The target is a bacterial polymerase nucleotidyl transferase domain-containing protein.

Target sequence: MNIKTVKEYEYYRKNWRDYSNRLKSEVLKVLPDAEVYVFGSVVRGNTHPTSDIDVLIVSREFKNIKKRIETHAQLRLLFLDIPFEFHLITPEKLPFYKKMAKGAIVRV

Starting minibinder, 94 residues: GPYYTVTNKKDVLKAVKKLRKEVKNSPLYSGYVNLDLVLKSNIIVRPTVLFEEAEKLARKIAEEPGGKVSAPGEKISVPIKDIKEVVIKPVPPQ

The predicted pose of the binder on its target:
């Protein structure tokens, strides 16, 4: 169970570009082929008080469900306090996410 | 992603059920949901639970205004009277 104040969520949302750049740096250390995107409400600008930073991490290695679970756990621990919502996908799913985002997606 | 913001506690169960139906056939979402309890103190408590458990919690929020809610296995209970808003967002698969 996660507990934060409204002010803490606002701070992370306001600075989502900086936090996503830090995430990309850590991801590339273990997944050199990965791509990182931010999408959803923080990109659109229509957030609510508990909005997460929706991040999409794309790697062929995520075909392996064990690798996907391990990577998610490692990133969650590294960014325990940052309200990221991780989406770990293989490259073939990226077009579907781009379509669902309706333009509200940026590459980090 | 879809989400619902609910300020009337009696409407929380309906919102959970509506969201569950909306994501039932989507491979982008799991059977888990974030049930964000926004407190009058502006503290946010976020249990992540199965939709089935979220419906149980939502029912209690609607029907027991003097009660408390907690996620399964959690030691922290939230008095329902302290909740001003519930935000409901589905969780993607891992």
């Amino acid at each position: 169970m996660n507990i934060k104040t409204v002010k803490e969520y606002e701070y992370y949302r306001k600075n989502w570009r900086d936090y996503s750049n830090r995430l990309k740096s850590e991801v590339l250390k273990v997944l050199p082929d990965a791509e990182v995107y931010v999408f959803g409400s923080v990109v659109r600008g229509n957030t609510h008080p508990t909005s997460d930073i929706d991040v999409l991490i794309v790697s062929r290695e995520f075909k392996n469900i064990k690798k996907r679970i391990e990577t998610h756990a490692q990133l969650r621990l590294l960014f325990l306090d940052i309200p990221f919502e991780f989406h770990l996908i293989t490259p073939e799913k990226l077009p579907f996410y781009k379509k669902m985002a309706k333009g509200a997606i940026v590459r980090v | 992603g879809p989400y619902y913001t609910v300020t009337n506690k009696k409407d929380v169960l309906k919102a959970v059920k509506k969201l569950r139906k909306e994501v039932k056939n989507s491979p982008l979402y799991s059977g888990y949901v974030n049930l964000d309890l926004v407190l009058k103190s502006n503290i946010i408590v976020r249990p992540t639970v199965l939709f089935e458990e979220a419906e149980k919690l939502a029912r209690k929020i609607a029907e027991e205004p003097g009660g408390k809610v907690s996620a399964p296995g959690e030691k922290i209970s939230v008095p329902i009277k302290d909740i001003k808003e519930v935000v409901i967002k589905p969780v993607p698969p891992q």

All structures and binding outcomes here come from computation, not from experiment.

## Round 1: P47L + P92L

The starting design is the first reference. Binder P47, on strand 3, rests against target M1, and binder P92, in a loop, against target E85 and H87. With P47L + P92L, the predicted interaction is essentially undisturbed, and neither edit is kept.

L47 still meets target M1, while L92 retains only target H87. Either both leucines are tolerated or their effects cancel.

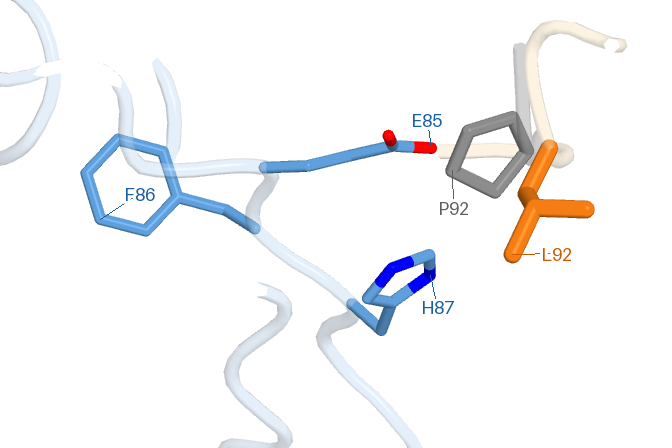
P92L beside target E85, F86 and H87, with the old side chain gray, the new one orange and target residues blue. The close-ups each come from a single predicted structure, whose polar contacts are dashed; some don't hold up in repeat predictions, and the text doesn't count them.

## Round 2: L28K + V45T

Binder L28 sits in a loop against target F96, Y97 and M100, and V45, on binder strand 3, touches target M1. Predicted binding after L28K + V45T deteriorates, so the reference stands.

The complex cannot be modelled reliably. A charge facing a hydrophobic patch and a hydroxyl beside a methionine are both plausible costs, and this round cannot separate them.

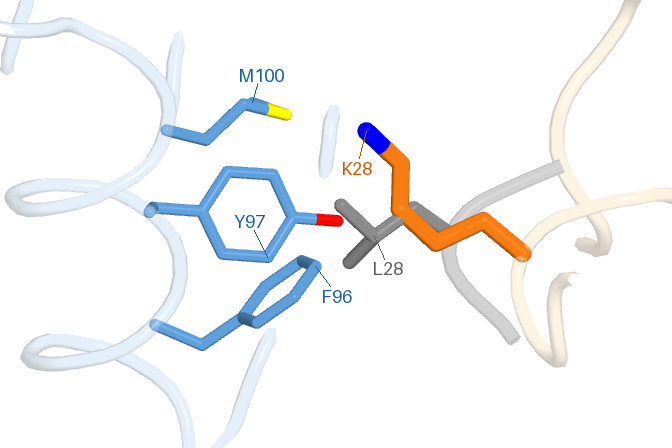
L28K with target F96, Y97 and M100.

## Round 3: D36L + I44L

D36, on binder strand 2, hydrogen-bonds to target T50. I44, on strand 3, pairs its backbone with target K4 and sets its side chain among target V6, Y9 and T50. The D36L + I44L mutant is expected to bind less avidly than the reference and is dropped.

No trustworthy pose emerges. Leucine cannot make the aspartate's side-chain hydrogen bond, and its branching may fit poorly at 44; either could be responsible.

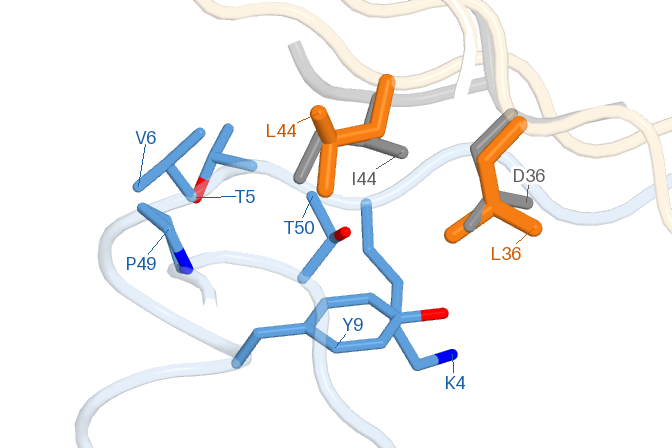
I44L and D36L with target K4, T5, V6, Y9, P49 and T50.

## Round 4: L28M + P47L

Binder L28 covers target F96, Y97 and M100, and binder P47 adjoins target M1. Due to L28M + P47L, the modelled interaction is greatly reinforced. This design becomes the reference.

Both new residues keep the same partners, and binder Q94 loses its hydrogen bond to target H72, so the contacts do not explain the gain. Flexible methionine may settle better on the aromatic patch, or replacing proline may relax strand 3. Neither edit can be credited alone.

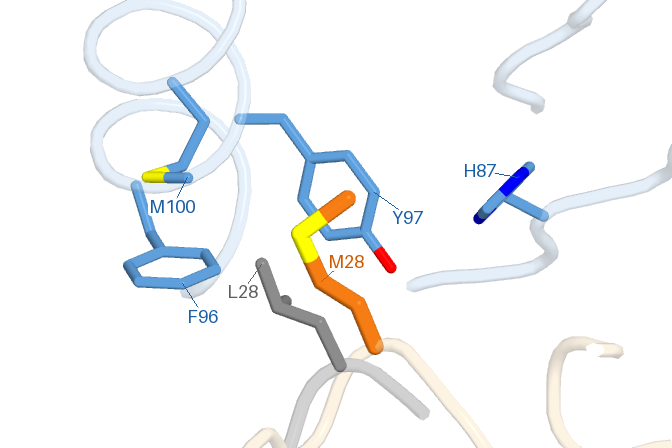
L28M with target H87, F96, Y97 and M100.

## Round 5: L57I

L57, in binder helix 2, has no lasting contact with the target. Predicted binding after L57I remains comparable, and leucine stays.

Isoleucine does not engage the target either. A conservative swap away from the interface probably leaves the binding surface as it is.

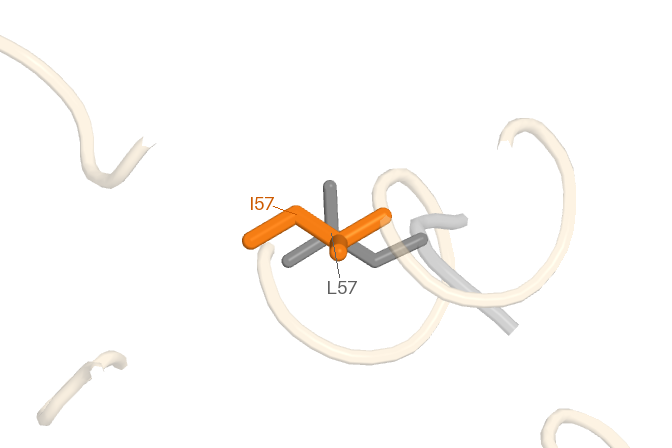
L57I, with no target residue near enough to draw.

## Round 6: N42G

N42, on binder strand 3, leans on target V6 and shares a backbone hydrogen bond with it. The N42G mutant is predicted to bind much as the reference does and is not adopted.

Glycine gives up the packing but keeps the bond, which suggests that the backbone does the useful work here.

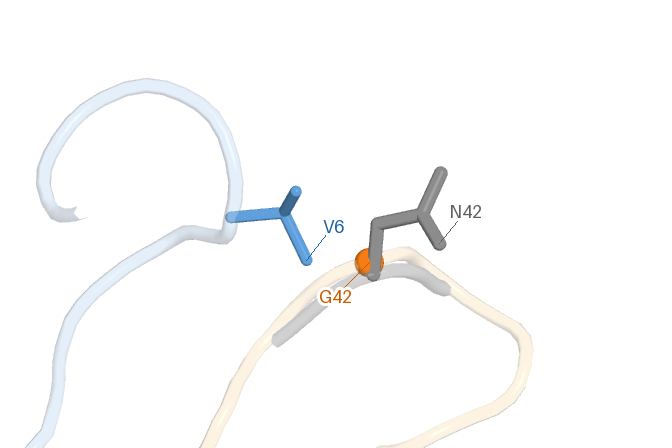
N42G with target V6.

## Round 7: I43T

I43, on binder strand 3, only grazes target I3 and K4. I43T leaves the computed interaction about where it is, and the reference holds.

Threonine brushes the same residues. Both side chains are beta-branched and suit a strand, and so little contact probably makes the added polarity unimportant.

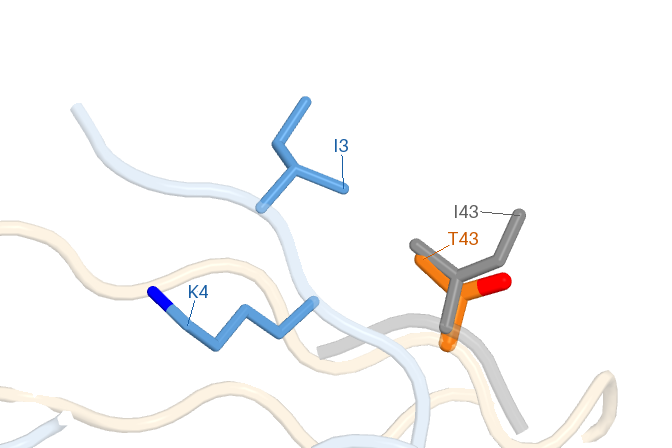
I43T with target I3 and K4.

## Round 8: P90F

P90, on binder strand 4, makes glancing contact with target E85. Modelled binding after P90F deteriorates, and proline is retained.

The ring hardly reaches target E85 either, while binder Q94 regains its hydrogen bond to target H72. These contacts do not account for the decline; proline may help shape the binder's C-terminal stretch.

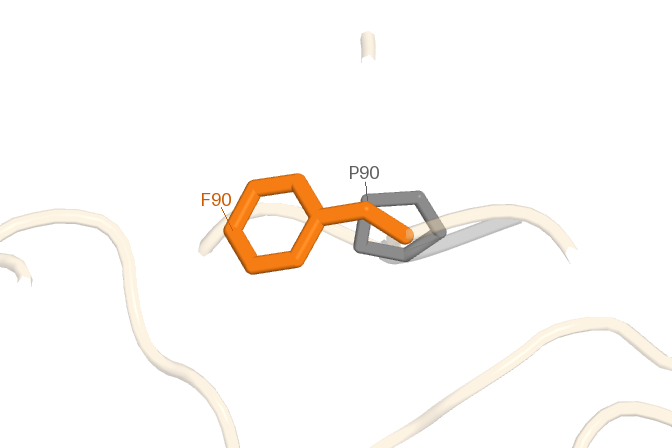
P90F, with no target residue close enough to show.

## Round 9: Y29F + K89A

Binder loop residue Y29 skims target E85 and H87. K89, on binder strand 4, lies against target H48, hydrogen-bonds to the backbone of target T50 and forms a salt bridge with target D52. The Y29F + K89A mutant is expected to bind less avidly than the reference and is set aside.

Neither new residue holds a contact, and binder Q94 loses its backbone hydrogen bond to target R68. Losing the lysine's polar bonds seems the likelier cost, though the tyrosine hydroxyl may also matter.

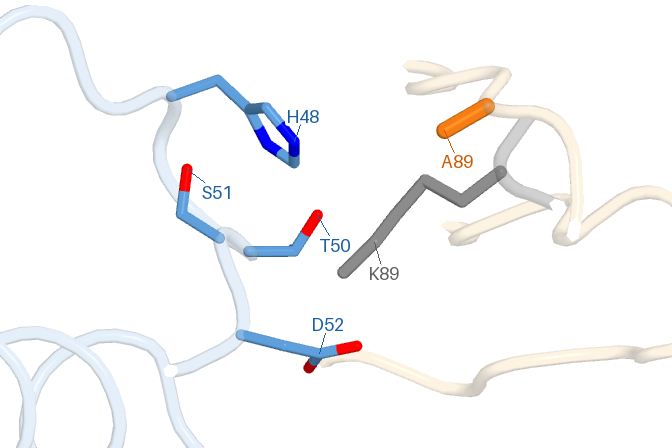
K89A with target H48, T50, S51 and D52.

## Round 10: I44Y

Binder I44 nestles among target V6, Y9 and T50, its backbone bonded to target K4. Due to I44Y, the predicted interaction is severely undermined. The edit is discarded.

Tyrosine keeps the backbone bond and touches target K4, Y9 and T50, but no longer V6. Elsewhere, binder N42 stops packing against target V6, binder K89 loses its bond to target T50, and binder Q94 leaves target H72. The ring is probably too large for the site and shifts the binder.

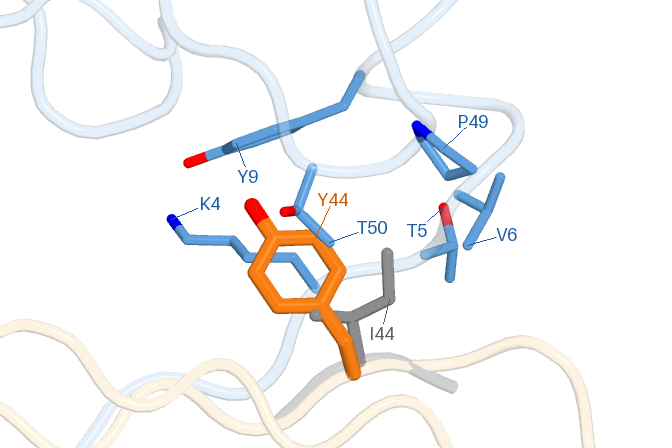
I44Y with target K4, T5, V6, Y9, P49 and T50.

## Round 11: E74D

E74, in a binder loop, touches target M1 and hydrogen-bonds to its backbone. Computed binding after E74D remains comparable, and the reference is unchanged.

The shorter aspartate keeps the touch without the bond. That bond seems to add little, perhaps because water competes well at a chain end.

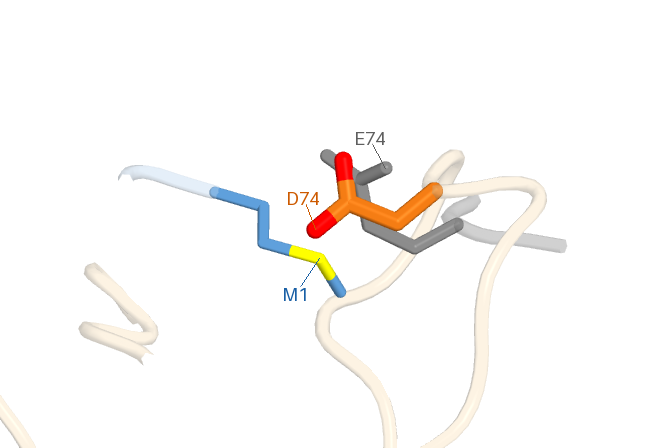
E74D with target M1.

## Round 12: Y3N + V87Q

Binder loop residue Y3 lies against target H48, and V87, on binder strand 4, lightly brushes target H48 and T50. The Y3N + V87Q mutant is predicted to bind far less avidly than the reference. Neither edit goes forward.

N3 has no stable partner, while Q87 contacts target T50 and hydrogen-bonds to it. Binder P27 replaces M28 against target F96. The new bond may fail to repay the loss of the aromatic ring, or glutamine may itself be disruptive.

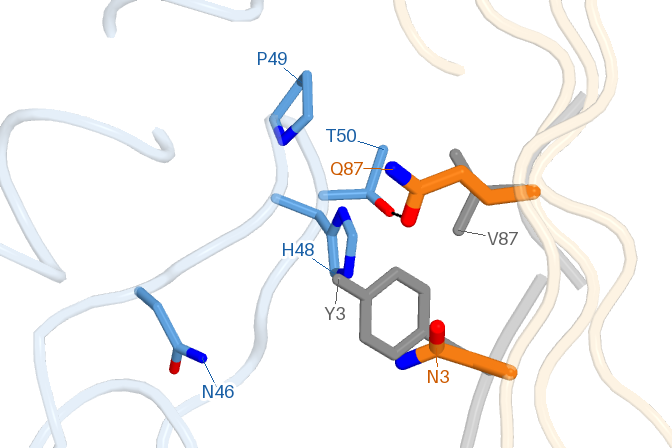
V87Q and Y3N with target N46, H48, P49 and T50.

## Round 13: P92Y

Binder P92 sits against target E85 and H87. Due to P92Y, the modelled interaction is undermined, so proline stays.

Tyrosine meets only target H87, and binder K89 loses its bond to the target T50 backbone. Leucine also gives up target E85 in round 1 without a net penalty, although P47L may mask one there. Tyrosine's bulk could therefore matter more than that lost contact.

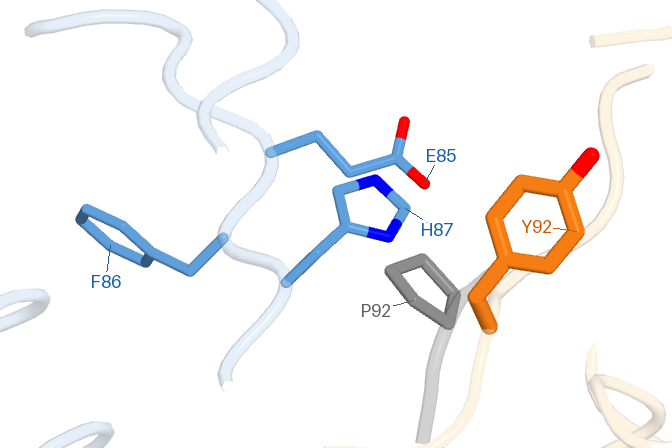
P92Y with target E85, F86 and H87.

## Round 14: R46V

R46, on binder strand 3, lies along target N2, pairs backbones with it and forms a salt bridge with target D52. Predicted binding after R46V deteriorates, and arginine is kept.

Valine preserves the contacts with target N2 but cannot make the salt bridge, and binder V45 slips off target I3. Binder G1 gains a backbone hydrogen bond to target D54, and binder P27 reaches target F96. These gains apparently do not replace the charge pair.

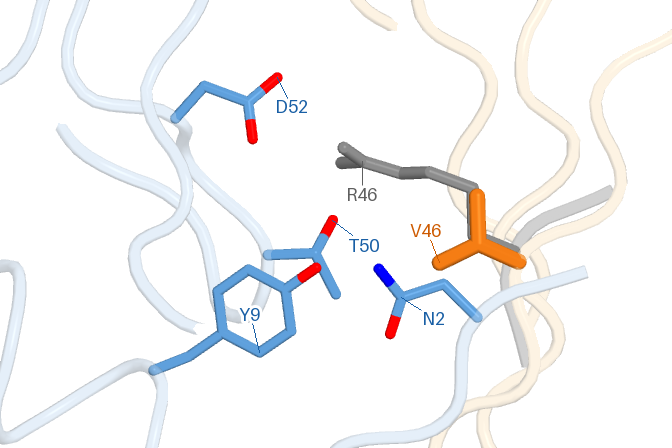
R46V with target N2, Y9, T50 and D52.

## Round 15: M28A + E74D

Binder M28 spans target F96, Y97 and M100, and binder E74 touches and hydrogen-bonds to target M1. The M28A + E74D mutant is expected to bind about as the reference does and is not carried forward.

Alanine retains target Y97 and M100, and D74 again touches without bonding. Binder G1 bonds to target D54 through its backbone, and binder Y29 settles against target H87. These contacts may compensate, or methionine's length may be dispensable, which cautions against crediting it for round 4.

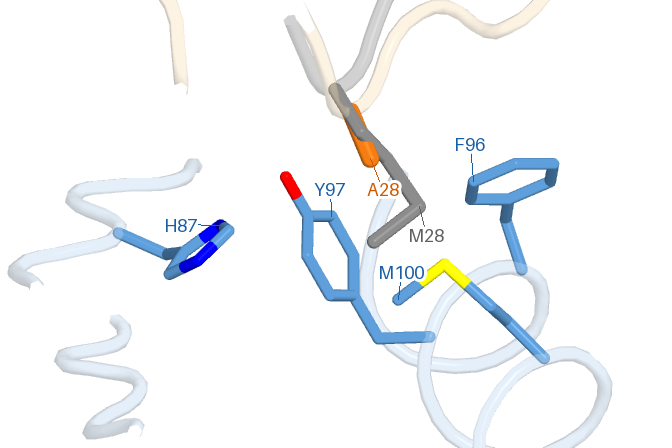
M28A with target H87, F96, Y97 and M100.

## Round 16: I43M + K89L

Binder I43 skirts target I3 and K4, whereas binder K89 engages target H48, T50 and D52. Due to I43M + K89L, the computed interaction is badly undermined, and both edits are dropped.

The pose is too uncertain to read contacts from. Leucine can form neither of the lysine's polar bonds, a likely cost that agrees with round 9, although neither round edits K89 alone.

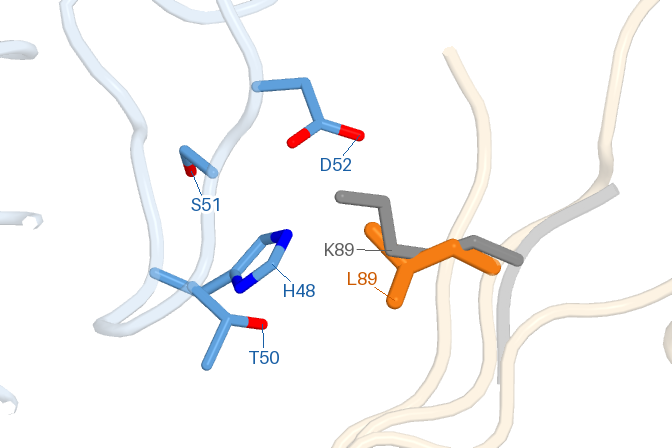
K89L with target H48, T50, S51 and D52.

## Round 17: Y3D

The ring of binder Y3 rests on target H48. Modelled binding after Y3D deteriorates, and the reference stands.

Aspartate forms a salt bridge with target R44 instead. Binder Y4 moves against target H48 and hydrogen-bonds to the backbones of target N46 and H48, while binder K89 loses its bond to target T50. Despite the new polar contacts, the original aromatic arrangement appears to suit this target loop better.

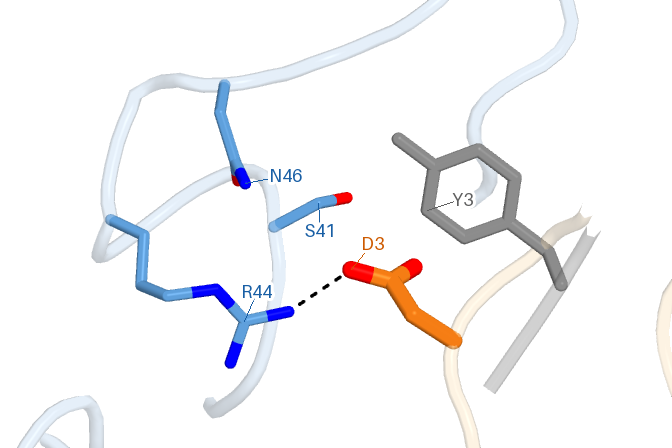
Y3D, with the old binder laid onto the new pose, beside target S41, R44 and N46.

## Round 18: I44V

Binder I44 occupies the space between target V6, Y9 and T50 and pairs with the target K4 backbone. The I44V mutant is predicted to bind far more avidly than the reference, and takes its place.

Valine keeps all the same partners, so the contacts alone do not explain the gain. A smaller side chain that is still beta-branched may let the strands seat more comfortably. That would fit the decline with tyrosine and, less cleanly, with leucine in round 3.

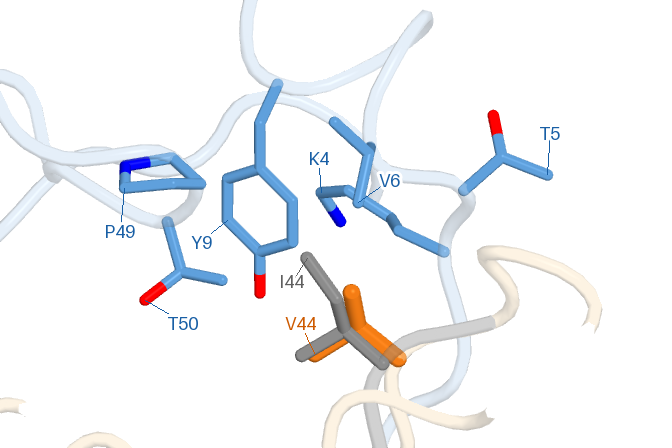
I44V with target K4, T5, V6, Y9, P49 and T50.

## Round 19: V45I

V45, on binder strand 3, contacts target M1 and I3. With V45I, the predicted interaction is largely undisturbed, and valine stays.

Isoleucine keeps target M1 but loses I3. Either branched hydrophobic residue seems adequate here.

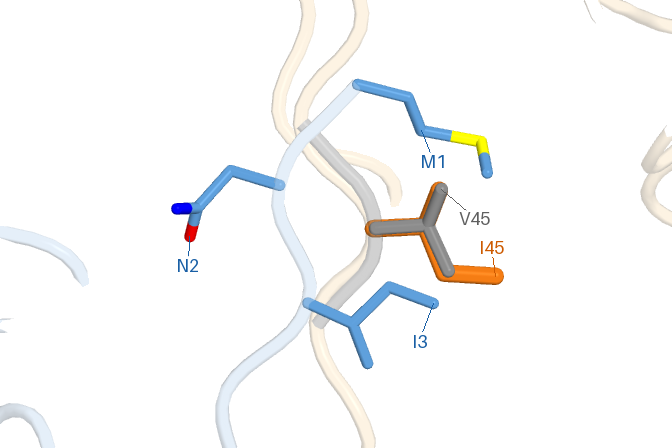
V45I with target M1, N2 and I3.

## The resulting design

The best design is that of round 18, which carries L28M + I44V + P47L and is predicted to bind far better than the start, with a confidently modelled interface.

Final sequence: GPYYTVTNKKDVLKAVKKLRKEVKNSPMYSGYVNLDLVLKSNIVVRLTVLFEEAEKLARKIAEEPGGKVSAPGEKISVPIKDIKEVVIKPVPPQ

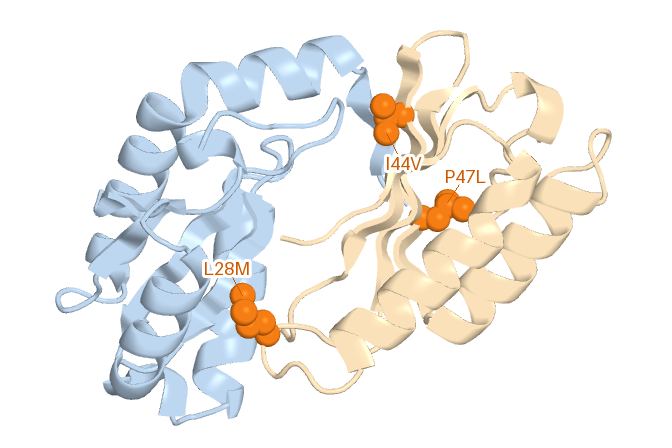
The whole final complex, with the target pale blue, the binder pale orange and side chains that differ from the start as orange spheres.

## What this target wants

The predictions favor a binder strand that pairs with the target's N-terminal segment, through backbone bonds from binder positions 42, 44 and 46 to target V6, K4 and N2. Position 44 does best with a small, beta-branched valine among target V6, Y9 and T50. Hydrophobic residues at binder 45 and 47 cover target M1.

Around the target loop from H48 to D52, they favor binder R46 and probably K89, both paired with target D52, and tyrosine at binder 3 against target H48. Binder D36 bonds to target T50, though its value is not isolated. A nonpolar residue at binder 28 appears to suit the patch around target F96 and Y97; the gain with methionine comes jointly with leucine at 47. Binder positions 42, 43, 57 and 74 tolerate the single edits tried.

The predictions argue against aromatic bulk at binder 44 or in place of the prolines at 90 and 92, and against small polar residues at 3. On the weaker evidence of paired edits, they also discourage adding a charge at 28 or removing the one at 89.